Designing a minibinder against toxin RelG

The starting design is an 88-residue minibinder whose two helices lie against a largely helical face of the bacterial toxin RelG. All structures and binding outcomes described here are computed predictions, with no measurements behind them.

Target sequence: MAEYRIRILGAASQELERLDKPIGHRIVQRINWLAANLDAIRLEALTGDLAGLYKLRVGDYRVIYEVLWDEKIIVIHAIGHRREIYRRR

Starting binder sequence: SINLEGLSPKEKKAEIARQKRIAELSKQLQPLAKKMEANREAQKEVEENAEDFSEKTRKELRKRFAAIRKVLHKAADPVLKEVERLFD

Modelled complex:
Amino acid sequence: MAEYRIRILGAASQELERLDKPIGHRIVQRINWLAANLDAIRLEALTGDLAGLYKLRVGDYRVIYEVLWDEKIIVIHAIGHRREIYRRR
Amino acid sequence: SINLEGLSPKEKKAEIARQKRIAELSKQLQPLAKKMEANREAQKEVEENAEDFSEKTRKELRKRFAAIRKVLHKAADPVLKEVERLFD
């Protein structure tokens, strides 16, 4: 059974604190689901300046993450609304 | 885990049903995940032992590993779509 640990970076953690609690809870549930089911998922790769990262969809929100396959760690880089999350790199 | 704090009885019932459905769908993914892991390990073995294979053989094997991934992803897609909807 593959188990991935989650590491949430500071910017993503700050956004979770800012979001309305129902939205934040749903995003955390989805991230936990990702960690439990990663091997079955077709990861959606990002391109350009974000190459090497992946996106996870949660309603109108996106989670940008990286996978450290050997360490079995999912690193959460950013969380934000789909219209805003790609504007800064 | 399920967060039921502050929910009405109707909302609690709906959240429990949602979590049950997500768990059922996750169980359906388990055999596909096992096959995807095996395919990934087989490709890793070929790439780590590249001197044991001709370039032509490695190219053909990479095509086979990609084709297997495509079939497995296609089988998983309808389940993953439903999970995504349950997180809307």

Target residues are always labelled "target" or "RelG"; all others belong to the binder. On helix 1, S26 hydrogen-bonds to target W33, while L29, A33 and M36 gather around target A40. On helix 2, L80, V83 and F87 rest against target W33, and H73 against target R42. Salt bridges join E15 to target R26, R40 to target D39, and D77 to target R42.

Each variant is made from and compared with the baseline, the best design so far.

1. What happens when R18D, L29M and M36W are combined? Result: The variant underperforms the starting design in silico by a wide margin. In the baseline, R18 hydrogen-bonds to target Q29, L29 touches target W33 and A40, and M36 also meets target A40. The variant cannot be placed reliably on RelG, so its contacts are unknown and no single mutation can be blamed.

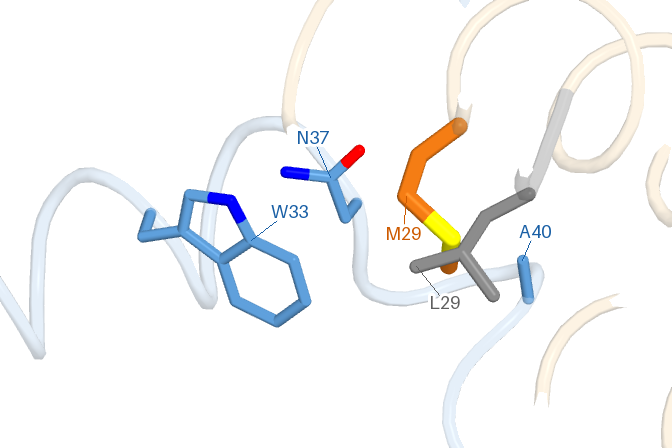
L29M beside target W33, N37 and A40, with the old side chain in gray, the new one in orange and target residues in blue. These views use one predicted model apiece and draw its polar contacts as dashes; the text counts only contacts that most of the models share.

2. How does the design respond to A33E and K44T? Result: It underperforms in silico. E33 keeps alanine's contacts with target D39 and A40 but brings a negative charge close to that aspartate, which may be unfavorable. T44 gives up the lysine's faint contact with target D70, while Q30 newly touches target M1.

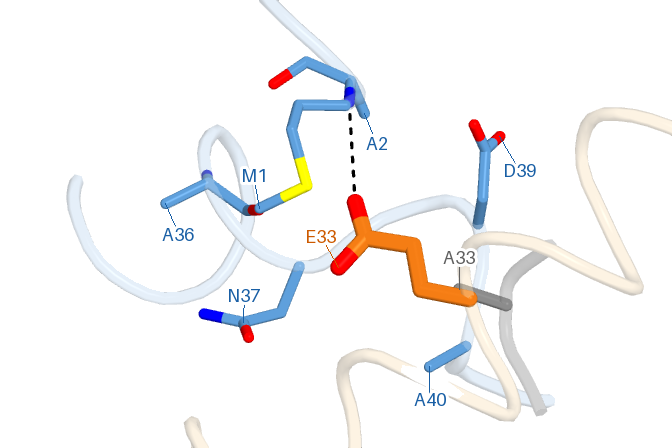
A33E near target M1, N37, D39 and A40.

3. What do R40K and H73M do together? Result: In silico, the pair greatly underperforms. R40 forms the baseline's salt bridge with target D39, and H73 lies against target R42. Lysine preserves the charge, yet no dependable binding arrangement emerges. Arginine's shape, histidine's ring or both may matter.

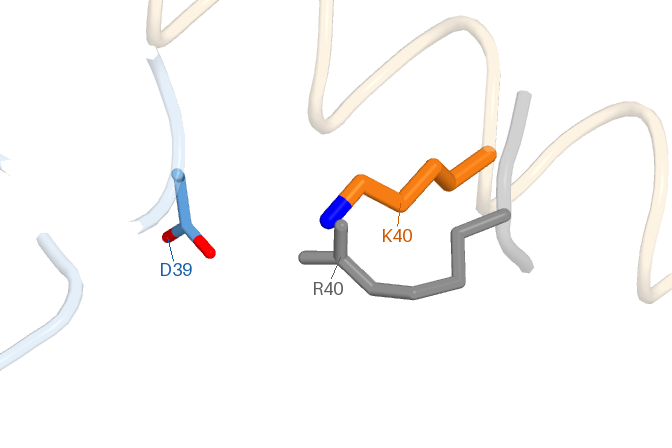
R40K next to target D39.

4. How do L29I, A33I and L86H fare? Result: They underperform heavily in silico. I29 loses leucine's close fit against target W33 and A40, and position 33 shifts from target D39 and A40 to target N37. Position 86 still only grazes target R26. F87 also leaves target W33, suggesting that the branched side chains unsettle the central packing, despite a new salt bridge from E37 to target K72.

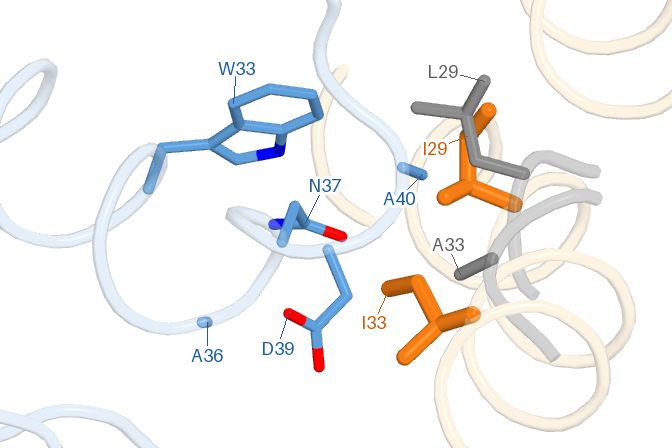
A33I and L29I with target W33, N37, D39 and A40.

5. What follows from S26I and H73T? Result: This variant falls far short, underperforming the baseline in silico. Isoleucine lacks the hydroxyl that lets S26 hydrogen-bond to target W33, and threonine removes the ring lying against target R42. Either loss could matter, but the modelled complex is too uncertain to tell.

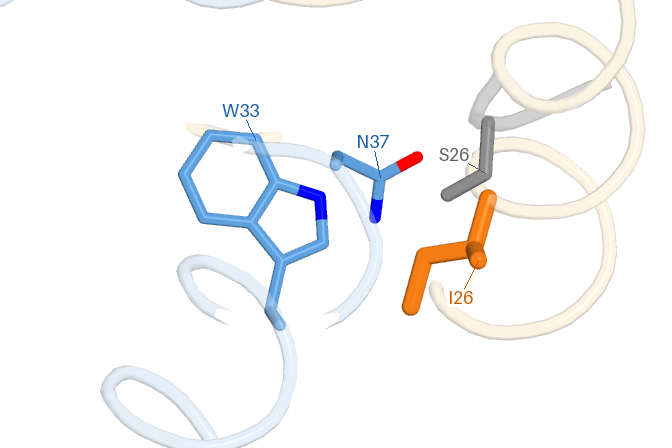
S26I alongside target W33 and N37.

6. What is the effect of A33L, H73Y and D88W? Result: The combination underperforms sharply in silico. In the baseline, A33 touches target D39 and A40, H73 meets target R42, and the D88 backbone hydrogen-bonds to target R26. All three side chains grow, so crowding is possible, though there is no trustworthy pose in which to check.

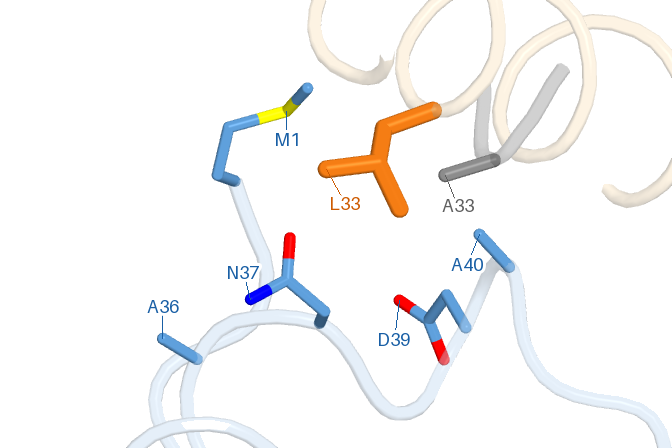
A33L among target A36, N37, D39 and A40.

7. How does a variant with S26H, L29V and L86E compare? Result: It underperforms the baseline in silico. H26 trades serine's hydrogen bond to target W33 for one to target N37, and lies against target W33 and A36. V29 keeps target W33 but exchanges target A40 for N37, while position 86 stays marginal. M36 also loses target A40, so poorer coverage there may offset the new contacts.

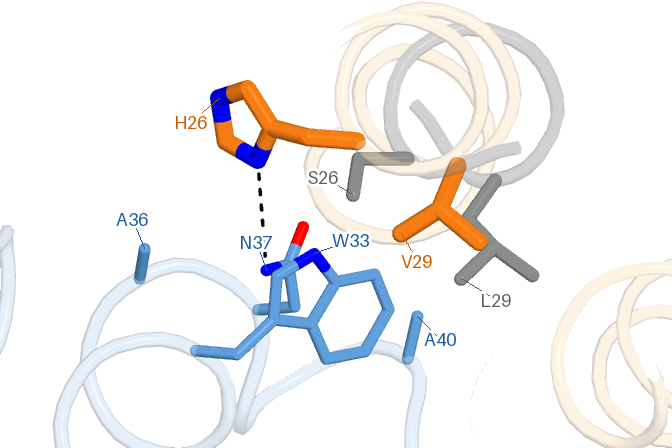
S26H and L29V with target W33, A36, N37 and A40.

8. What comes of pairing R18D with S26Q? Result: The variant underperforms by a large margin in silico. D18 replaces a like-charge encounter with target R26 by a salt bridge, but sacrifices arginine's packing there and its hydrogen bond to target Q29. Q26 touches target N37 and loses the bond to target W33. Better charge pairing apparently cannot make up for the other changes.

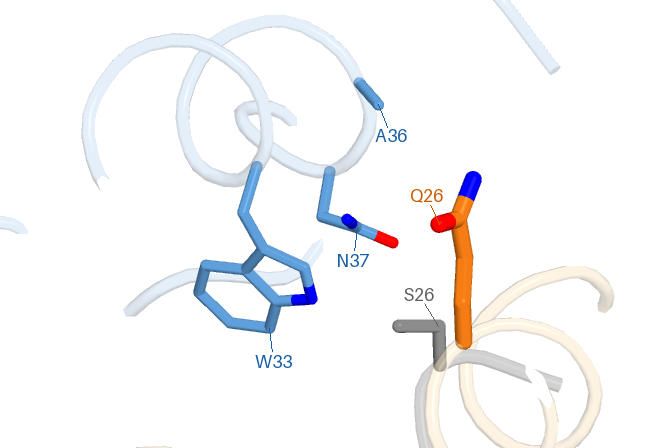
S26Q near target W33, A36 and N37.

9. Where do K12R, A23K and S26T leave the design? Result: It roughly matches the baseline in silico, and the mutations are not kept. Positions 12 and 23 make no lasting contact with RelG before or after. T26 preserves the hydrogen bond to target W33, consistent with one small hydroxyl-bearing residue standing in for another.

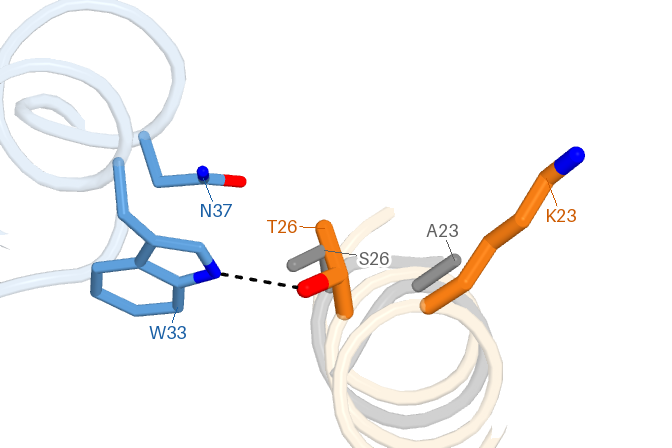
S26T and A23K, shown with target W33 and N37.

10. How do M36Y and H73W affect the prediction? Result: Together they strongly underperform in silico. Position 36 moves from target A40 to target D39. W73 still lies against target R42, but the salt bridge between D77 and that arginine disappears. The larger rings may disturb the fit along this target loop.

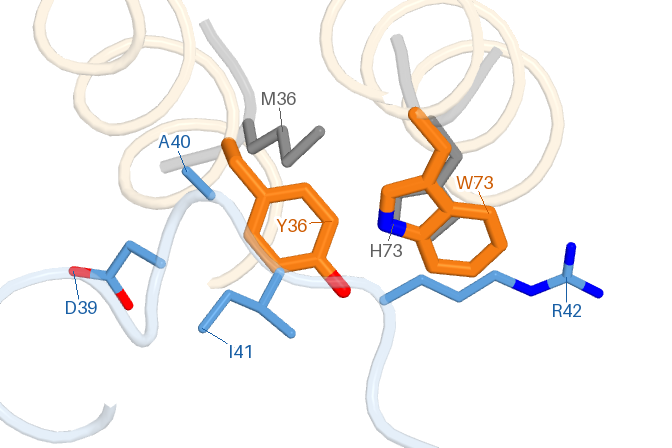
H73W and M36Y beside target D39, A40, I41 and R42.

11. What happens with K70D and A75K? Result: The variant outperforms the starting design in silico and becomes the baseline. Neither position is in steady contact with RelG, before or after. Elsewhere, E37 gains a salt bridge with target K72, and N3 loses its hydrogen bond to target H25. Any benefit is presumably indirect, perhaps through charge distribution or helix stability.

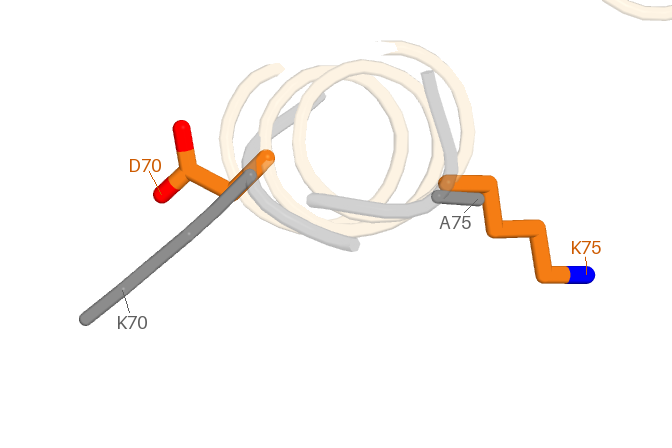
K70D and A75K, with no target residue near enough to draw.

12. What do N3F and L32Y do to this baseline? Result: The pair outperforms it in silico, and both mutations are carried forward. F3 rests on target H25 as asparagine does, but offers a broader, nonpolar face to the histidine ring. Position 32 remains off the interface, and the D77 salt bridge to target R42 drops out. Better packing at position 3 is plausible, though Y32 could contribute within the binder.

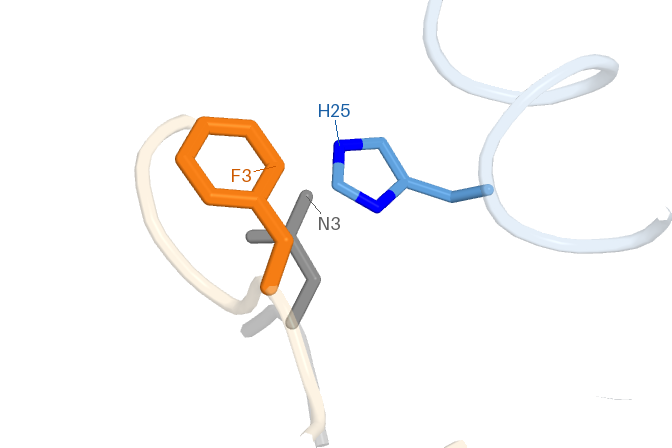
N3F next to target H25.

13. How does the combination M36G, L80N and E84D fare? Result: It outperforms in silico and takes over as the baseline. N80 exchanges leucine's packing against target W33 and I41 for a hydrogen bond to the backbone of target A40. D84 forms a salt bridge with target R30, which glutamate only brushes, and G36 nearly loses touch with target D39. Helix 1 seems to resettle: S26 switches its hydrogen bond from target W33 to target N37, and Q30 bonds to the backbone of target A36. The credit belongs to the set.

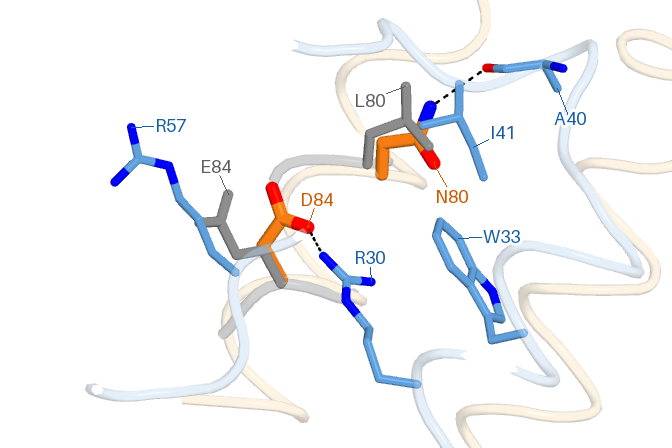
L80N and E84D with target R30, W33, A40, I41 and R57.

14. What is the outcome of Q30E with F87I? Result: In silico, the variant underperforms by a wide gap. E30 loses glutamine's hydrogen bonds to target N37 and the target A36 backbone; a carboxylate cannot donate a hydrogen bond as an amide can. I87 still touches target R26 and R30 but loses target Q29 and the backbone bond to target G59. Either mutation could be costly.

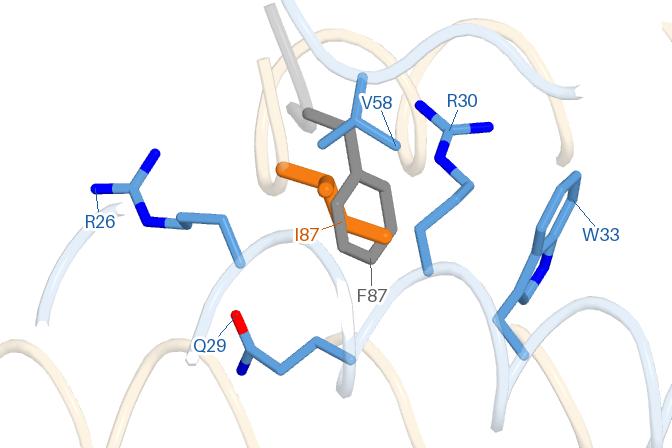
F87I among target R26, Q29, R30 and W33.

15. How does the design take F3N, S26T and V83I? Result: It greatly underperforms in silico. N3 keeps target H25 but loses phenylalanine's reach to target K21 and P22. T26 bonds to target W33 instead of N37, and Q30 loses its bond to target A36. Like valine, I83 rests on target W33. The polar residue at position 3 or a shift in helix 1 may be responsible.

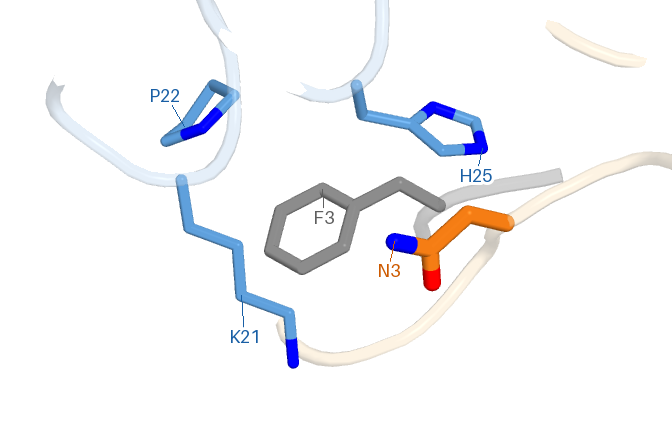
F3N beside target K21, P22 and H25.

16. What do R18D and D84E bring? Result: They underperform the baseline heavily in silico. D18 again gains a salt bridge with target R26 while losing the hydrogen bond to target Q29, and Q19 loses its bond to that glutamine too. E84 keeps its charge but scarcely meets target R30, suggesting that the D84 salt bridge depends on side-chain length.

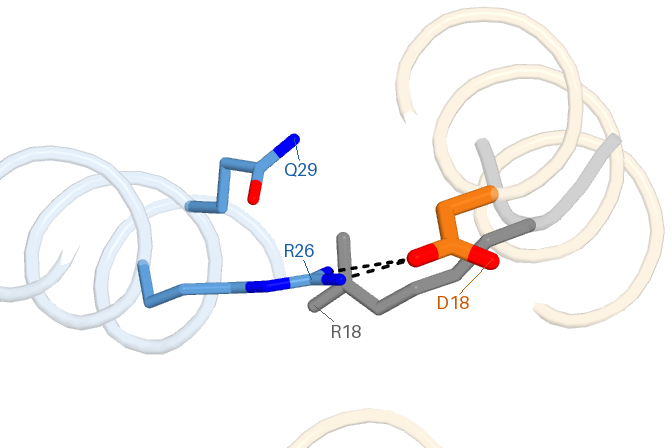
R18D near target R26 and Q29.

17. What happens when F3N is paired with A76K? Result: The variant underperforms in silico, and by a lot. In the baseline, F3 covers target K21, P22 and H25, while A76 just grazes target A40. The variant has no reliable placement, so contacts cannot separate the loss of the ring from the addition of a long, charged side chain.

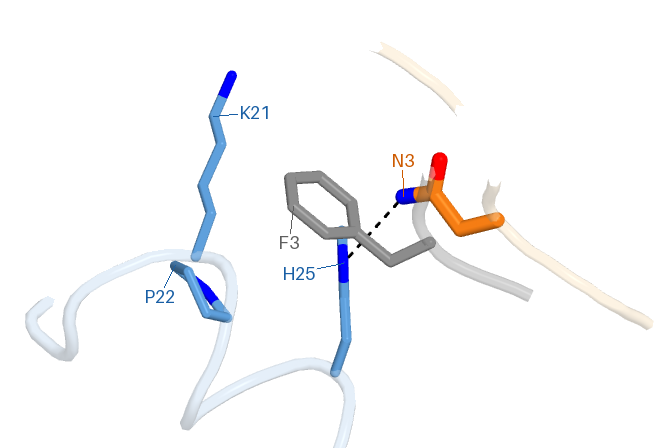
F3N, shown with target K21, P22 and H25.

18. How do R40Y and H73D compare with the baseline? Result: They sharply underperform it in silico. Y40 still lies against target W69 and gains a hydrogen bond to target D70, but forfeits arginine's salt bridge with target D39 and hydrogen bond to target Y4. D73 touches target R42, as histidine does, without forming a salt bridge. Losing the arginine's network is a plausible cause, though H73D may share the blame.

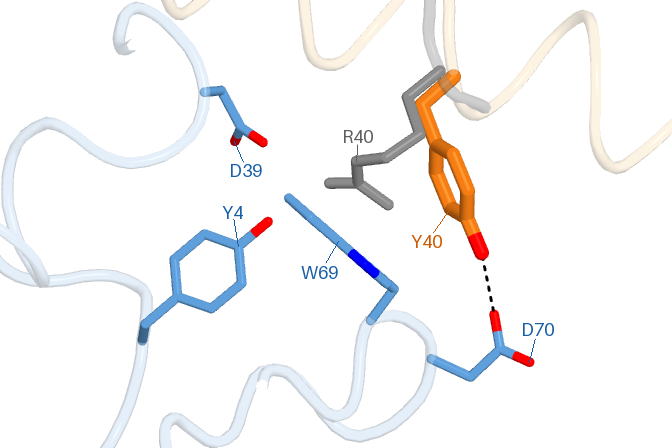
R40Y with target Y4, D39, W69 and D70.

19. What is the effect of F3V and E37D? Result: The variant performs about level with the baseline in silico and is not adopted. D37 retains the salt bridge with target K72, stays near target D39, and touches target A2 in place of M1. V3 keeps only target H25. Since asparagine has the same reach in variant 15, nonpolar character may matter more here than contact with target K21 and P22, although the accompanying mutations differ.

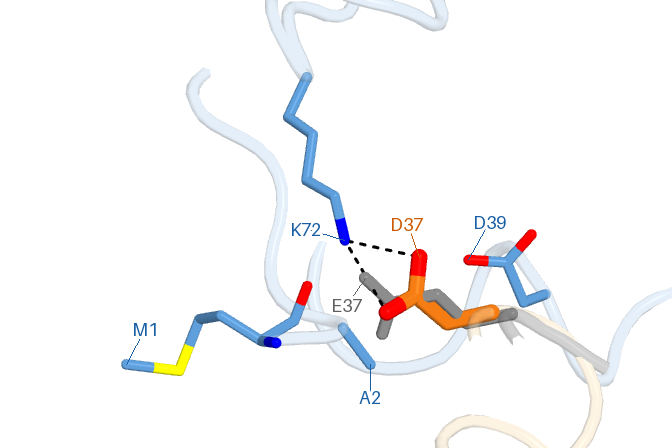
E37D near target M1, A2, D39 and K72.

The best design overall is variant 13, which far outperforms the starting design in silico. It carries N3F, L32Y, M36G, K70D, A75K, L80N and E84D, and its interface is predicted with confidence.

Final binder sequence: SIFLEGLSPKEKKAEIARQKRIAELSKQLQPYAKKGEANREAQKEVEENAEDFSEKTRKELRKRFAAIRDVLHKKADPVNKEVDRLFD

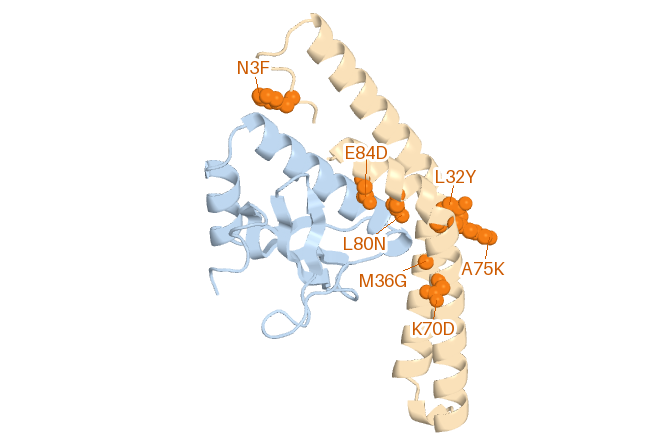
The final complex, with RelG in pale blue, the binder in pale orange and side chains that differ from the start as orange spheres.

What does RelG want from a binder? The predictions favor nonpolar packing along its helix: L29 and V83 on target W33, F87 against target R26, Q29 and R30, and phenylalanine or perhaps valine at position 3 on target H25. Beside this packing, they favor hydrogen bonds from a small hydroxyl at position 26 to target N37, and from the amides Q30 and N80 to the backbone of target A36 and A40, respectively.

The favored charged residues combine sign with reach. R40 links target Y4, D39 and W69, while R18 reaches target Q29 despite a nearby like charge. In the final model, salt bridges join E15 to target R26, E37 to target K72, K44 to target D70, D77 to target R42, and D84 to target R30. Aspartate also appears acceptable at position 37.

The predictions argue against larger residues at position 33, aromatic ones at 36, acids at 18 or 30, a return to asparagine at 3, and replacing L29, R40, H73 or F87. Every variant changes several residues at once, so these preferences are inferences, firmest where a pattern repeats.